# Designing a minibinder against a Pseudoalteromonas DUF885 domain-containing protein

Target sequence: MKKLPLTACILTALLGHSTLAHANSQISDQAMTEFKEMQVAFNEGANALGMSAERYADVAQKYERFMTKLAAPAGYHDSEVPDDILPFNQIPAVQEAKYHADGYSPEFEQRLRAEINQNDARLATYLGLTTEQLHPFVKQYAQFVMDGRVMSDNMMGKR

Starting minibinder: MASIEEIEEILLIFKGSPSFEEVEELLRRIREAEDDPDEQIRLYGRISDILSEDGTLDPVNVAIFLGMLRRYVFNRSERGRRLLEAAL

This is the structural model for those sequences.
């Protein structure tokens, strides 16, 4: 009926970025603020590992598939996620370690370390990370999702 | 932490994509499955697959949206909460 709908479509096509601005006007200030804060934290996480945000998003998505498979009920299948990568607390030697309350033999300690290192290597390979990148990624990404905070916020908030 | 209502609002950044209407419906099913955390996790996995395969979406925005949704869904089951906490 009015020219404004047609003009808005033309301007959207010409400018190429008004789609996000349109979505912003339909999203509450509170929700958009949370999303923007998460965008900043996400980009800081990518920068901390020296990778593009797009590369970091690919890593994050693979990690989300891994976590979903671990949390899902029996019968959930995702052939893209290897079955031999476990959460830390389900690594067989880690499970066994809670029955060694008075300490570990040198032989058990060596096996425990080897199983942890092997699991880490499998997870890093699946994510496409170096072994040096793995733990920083897991820690900062878990905080990004879990608390909405980075480690530096927690340290600064201790004052 | 975003509420399910806030997550539904954020989904609007994907309006116009081939995936939008299907994801909107799956997200409604997550909200309606309040007492069934296993179903919520299955629905999350389907949303993740659909958005990942869409091909028209900004992968950064997809990752952030899925992270927000995972936080909501995984906090609703004991197994999910333990996995979230174990990562820290």

All structures here are computed models, and the binding outcomes drawn from them are predictions rather than measurements.

## Step 1: D38Y

The starting design is the first reference. Its D38, in helix 3, rests against target P73. What change in predicted affinity results from D38Y?

Prediction: Affinity holds about steady, so the reference stays.

Y38 touches the same proline and finds no new partner, which suggests the larger ring has little to add here.

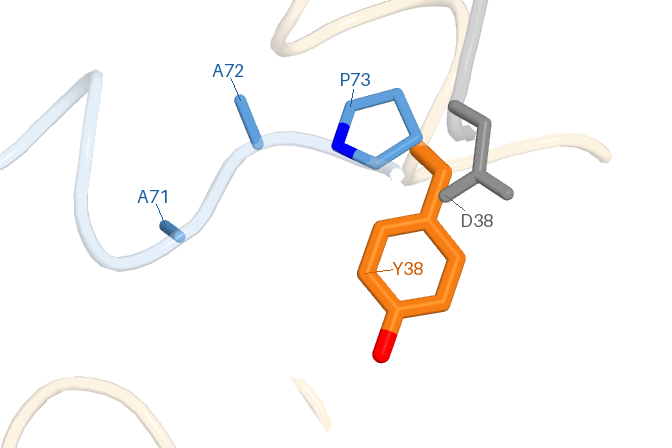
D38Y beside target A71, A72 and P73, with the old side chain gray, the new one orange and target residues blue. Each close-up shows one of several predicted models, with close polar atoms joined by dashes; only those that persist from model to model count as bonds in the text.

## Step 2: A2H and I41F

Binder A2, in a loop, only grazes target E34, while I41 in helix 3 contacts target A71 and A72. How is binding affected by A2H with I41F?

Prediction: Hardly at all, and neither mutation is kept.

H2 brushes target E34, M38 and G148, and F41 adds target P73 to the two alanines. Binder E6 and I10 lose contact with target A31, perhaps offsetting any gain.

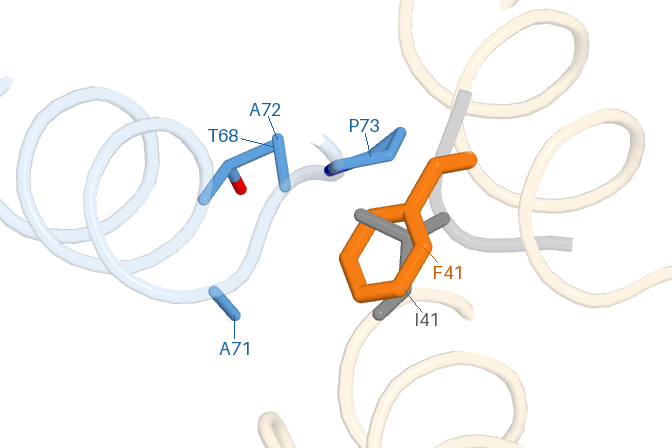
I41F with target T68, A71, A72 and P73.

## Step 3: S52A

Binder S52, in helix 3, hydrogen-bonds to target Q61. Could S52A boost the binder's affinity?

Prediction: No, binding likely stays level. The reference keeps serine.

Alanine still touches Q61 but lacks the hydroxyl. That bond seems dispensable, as is common where water can supply a replacement.

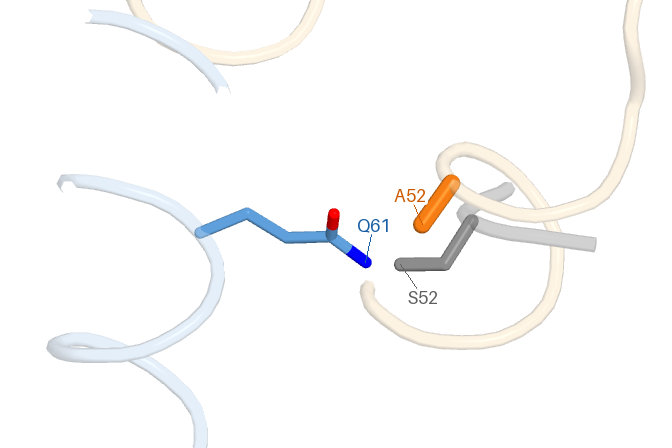
S52A next to target Q61.

## Step 4: I13F and R71M

Binder I13, in helix 1, leans on target F35. R71, in helix 4, lies against target V145 and M146 and hydrogen-bonds to their backbone. Does I13F with R71M leave binding intact?

Prediction: No, the pair impairs binding and is dropped.

F13 touches target L20, I27, M32 and F35. M71 retains both neighbors and reaches target R149, but forms neither backbone bond. More contact is not always a better fit: the ring may crowd its site, though the two mutations' effects cannot be separated.

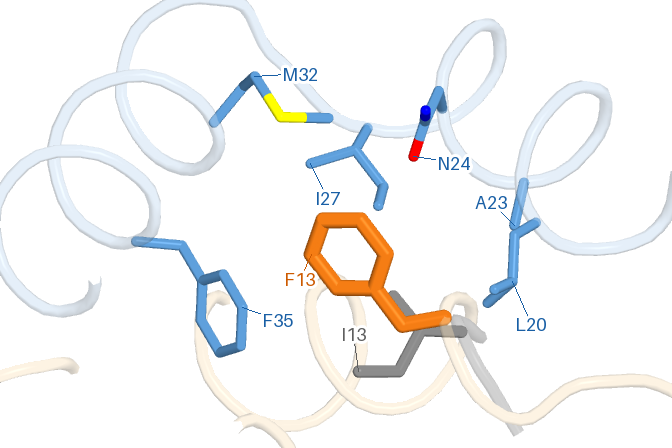
I13F among target L20, A23, N24, I27, M32 and F35.

## Step 5: I13R

The reference still has I13 against target F35. How does predicted affinity change with I13R?

Prediction: It falls sharply, and isoleucine stays.

R13 still meets F35, but nearby binder E6 and E9 give up hydrogen bonds to target Q30 and S28, respectively. A long, charged side chain is probably costly in these nonpolar surroundings, which seem to suit a compact hydrophobic one.

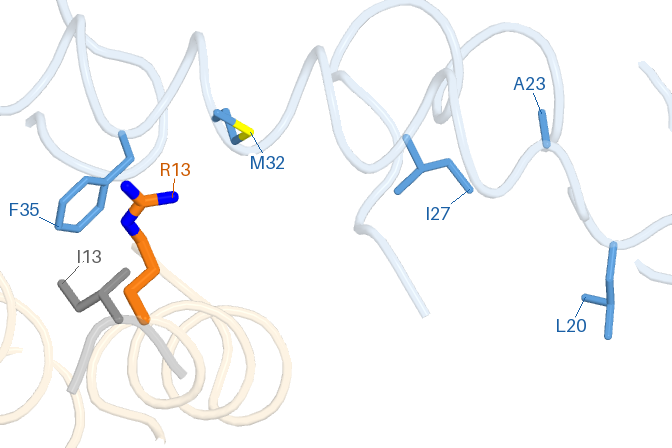
I13R among target L20, A23, I27, M32 and F35.

## Step 6: E6D and L88I

Binder E6, in helix 1, hydrogen-bonds to target Q30, touches A31 and sits near the like charge of E34. L88, at the binder's tail, contacts target A142 and Q143. What do E6D and L88I do to binding?

Prediction: Very little, so the reference is unchanged.

The shorter D6 loses the hydrogen bond but remains by A31 and E34. I88 keeps A142 and trades Q143 for target M146. Both mutations preserve the side chain's character, which may explain the tolerance.

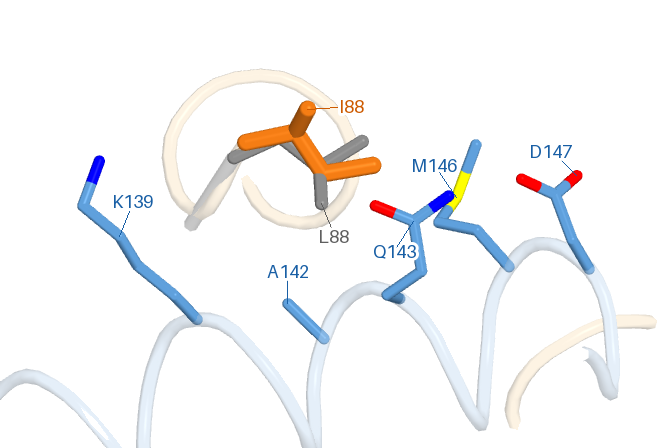
L88I near target K139, A142, Q143, M146 and D147.

## Step 7: L83M and L88S

Binder L83, in helix 5, nestles against target L70 and A71, and L88 meets target A142 and Q143. Could L83M with L88S strengthen binding?

Prediction: No, binding likely stays about the same, and neither is adopted.

M83 preserves both nonpolar contacts. S88 leaves the leucine's partners and only skims target F88, V138, M151 and M155, suggesting that the last residue contributes little.

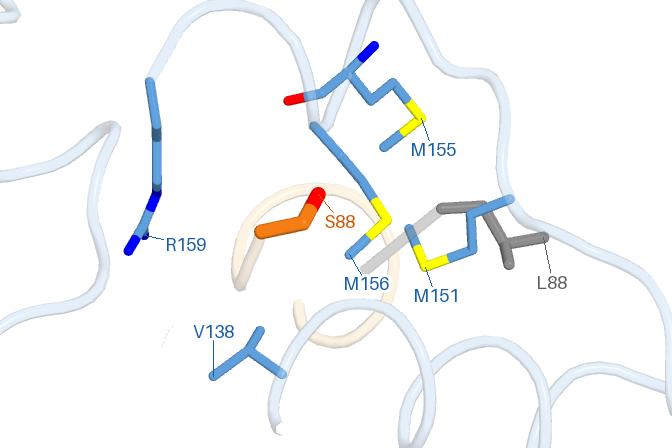
L88S, with the old binder overlaid on the new pose, near target V138, M151, M155, M156 and R159.

## Step 8: L12T

Binder L12, in helix 1, lies against target Q26 and I27. Does binding survive L12T?

Prediction: Yes, essentially untouched. The reference keeps leucine.

The smaller threonine makes only glancing contact with target A23, Q26 and I27. Position 12 therefore appears to be peripheral.

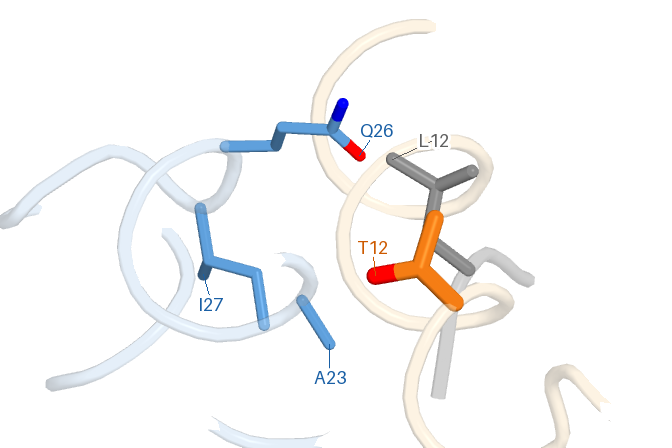
L12T beside target A23, Q26 and I27.

## Step 9: R76D and A87F

Binder R76, in helix 4, has no lasting contact with the target. A87, in helix 5, just brushes target Y63, V138 and A142. What happens to predicted affinity with R76D and A87F?

Prediction: It rises, and this design becomes the reference.

D76 also stays clear of the target. F87 settles against target F66, L70, P87 and L123, and a backbone hydrogen bond forms with target R159. The ring plausibly fills a hydrophobic hollow that alanine left empty, although an indirect contribution from R76D cannot be excluded.

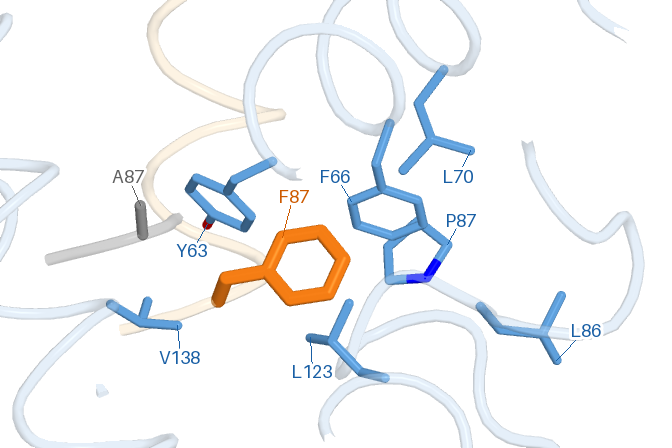
A87F among target Y63, F66, L70, L86, P87, L123 and V138.

## Step 10: S48Q

Binder S48, in helix 3, makes no persistent contact with the target. How does S48Q affect binding?

Prediction: Positively. Q48 joins D76 and F87 in the new reference.

Glutamine lies along target E64 and R65 and hydrogen-bonds to T68 and the E64 backbone. It likely spans a gap too wide for serine, bringing an amide to polar partners. The bond from binder S52 to target Q61 disappears, but the backbone of binder P59 now bonds to Q61.

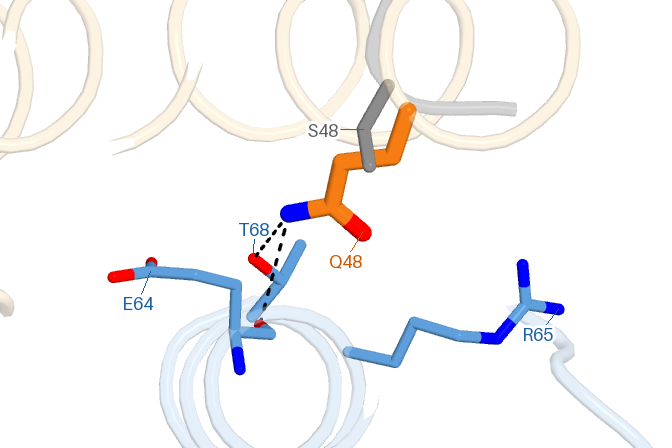
S48Q with target E64, R65 and T68.

## Step 11: I64F and R71L

In helix 4, binder I64 is surrounded by target F35, M38, Q39, F42 and F144. R71 now forms a salt bridge with target E34 and touches V145, hydrogen-bonding to its backbone. Could I64F with R71L raise affinity?

Prediction: No, binding likely drops steeply. Both are discarded.

The binder sits differently on the target. F64 retains only M38 and F144, while L71 touches target V145 and R149 without the polar bonds. The ring may be too bulky for the isoleucine's site, but this pair does not isolate the cause.

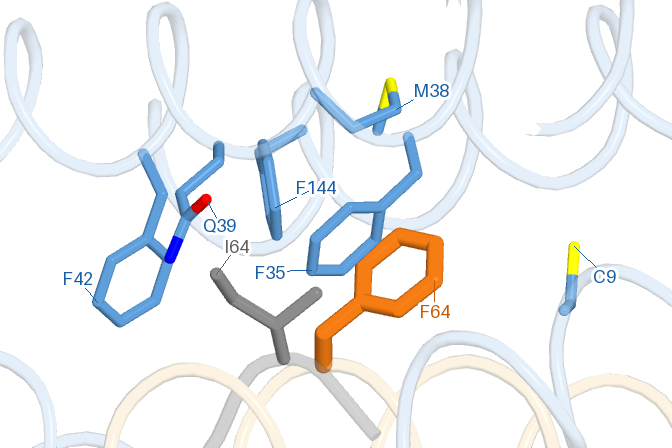
I64F near target C9, F35, M38, Q39, F42 and F144.

## Step 12: Q48S and F87A

Binder Q48 hydrogen-bonds to target E64 and T68 and touches R65. F87 currently contacts target F66, M67, L70 and P87. Do Q48S and F87A together leave binding intact?

Prediction: No, they weaken it, so the reference stands.

The binder moves, S48 falls out of contact, and A87 touches just target Y63 and M67. D76 is still present, so it seems unable to sustain the earlier gains alone. How the loss divides between the two reversions is unresolved.

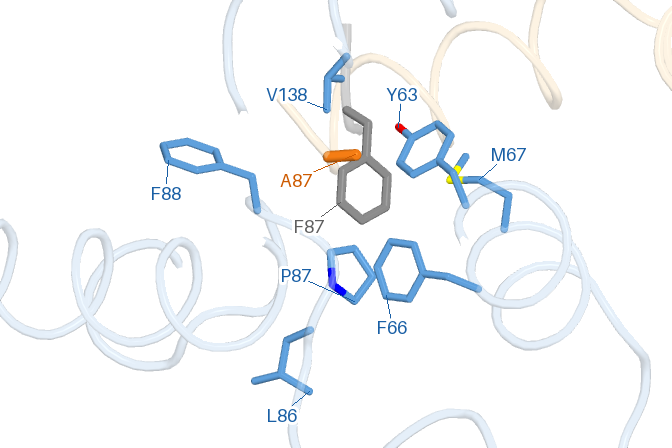
F87A among target Y63, F66, M67, L86, P87, F88 and V138.

## Step 13: E6M and P59L

Binder E6 bonds to target Q30 and sits by A31 and the acidic E34. P59, in helix 4, has a backbone hydrogen bond with target Q61. How does predicted affinity respond to E6M and P59L?

Prediction: It stays roughly steady, and neither is carried forward.

M6 lies against Q30, A31 and E34 with no charge repulsion, and L59 contacts target A57. The hydrogen bonds at both positions vanish, so gains and losses may cancel.

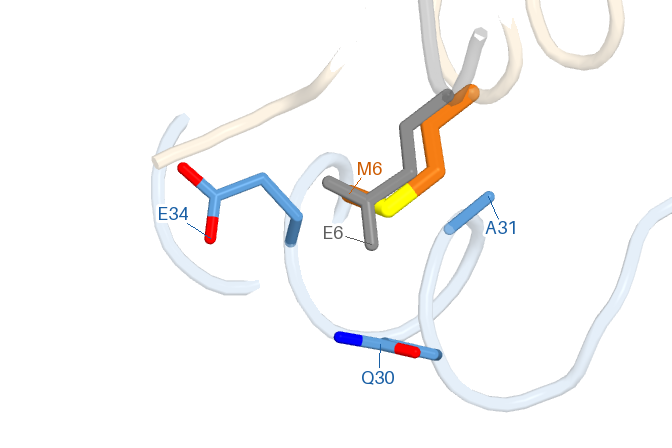
E6M beside target Q30, A31 and E34.

## Step 14: F87Y

Binder F87 sits among target F66, M67, L70 and P87. What does F87Y do to binding?

Prediction: Nothing much. The reference keeps phenylalanine.

Y87 holds on to L70 and P87, loses the other two and gains no hydrogen bond. The aromatic ring is probably what counts, with the hydroxyl merely tolerated.

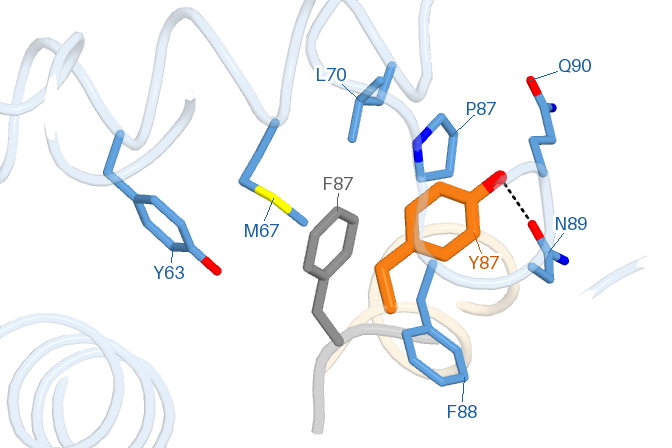
F87Y among target Y63, M67, L70, P87, F88, N89 and Q90.

## Step 15: R71S

Binder R71 pairs with target E34 and bonds to the backbone of V145. Could R71S improve binding?

Prediction: No, binding likely remains level, and arginine stays.

S71 instead touches and hydrogen-bonds to target R149. Arginine thus appears replaceable. The predicted losses in steps 4 and 11 may stem from I13F and I64F, or from putting a nonpolar residue at position 71.

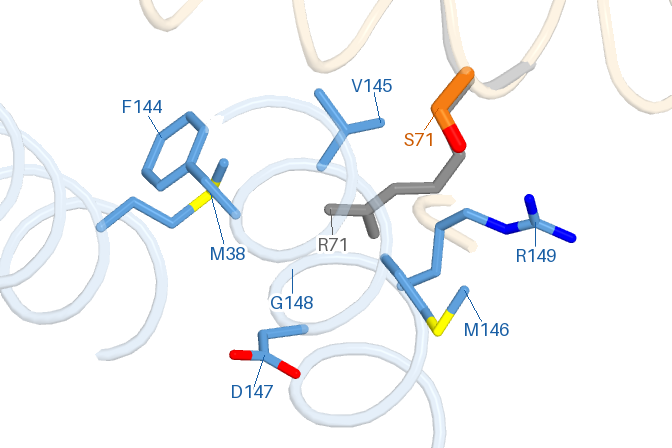
R71S near target M38, F144, V145, M146, D147, G148 and R149.

## The final design

The best design is the reference from step 10, carrying S48Q, R76D and A87F. Its interface is modeled with confidence, and it is predicted to bind far better than the start.

Final sequence: MASIEEIEEILLIFKGSPSFEEVEELLRRIREAEDDPDEQIRLYGRIQDILSEDGTLDPVNVAIFLGMLRRYVFNDSERGRRLLEAFL

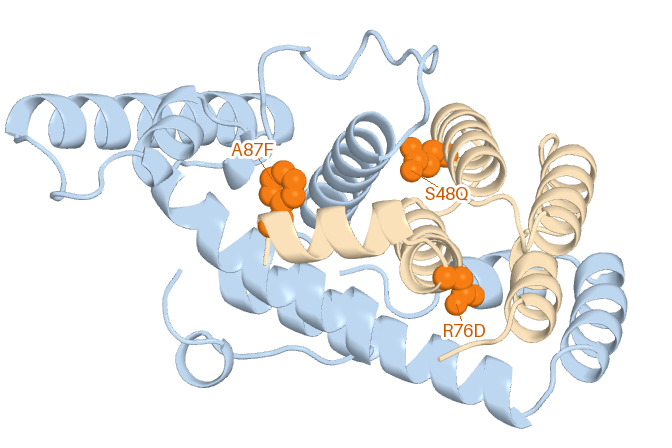
The whole final complex, with the target pale blue, the binder pale orange and side chains that differ from the start as orange spheres.

## What this target wants from a binder

The predictions favor compact hydrophobic side chains around target F35, M38 and F42, supplied by binder I10, I13, V60, I64 and M68, though only 13 and 64 were varied. They also favor an aromatic ring at binder 87, against target L70 and P87, and glutamine at binder 48, long enough to hydrogen-bond to target E64 and T68.

Binder positions 2, 6, 12, 38, 41, 52, 59, 83 and 88 appear tolerant of the mutations tried. Position 71 accepts arginine or serine, both able to hydrogen-bond.

The clearest thing to avoid is arginine at binder 13. The models also caution against phenylalanine at 13 or 64, nonpolar residues at 71, and shrinking 48 and 87 together, although each of these warnings rests on paired mutations.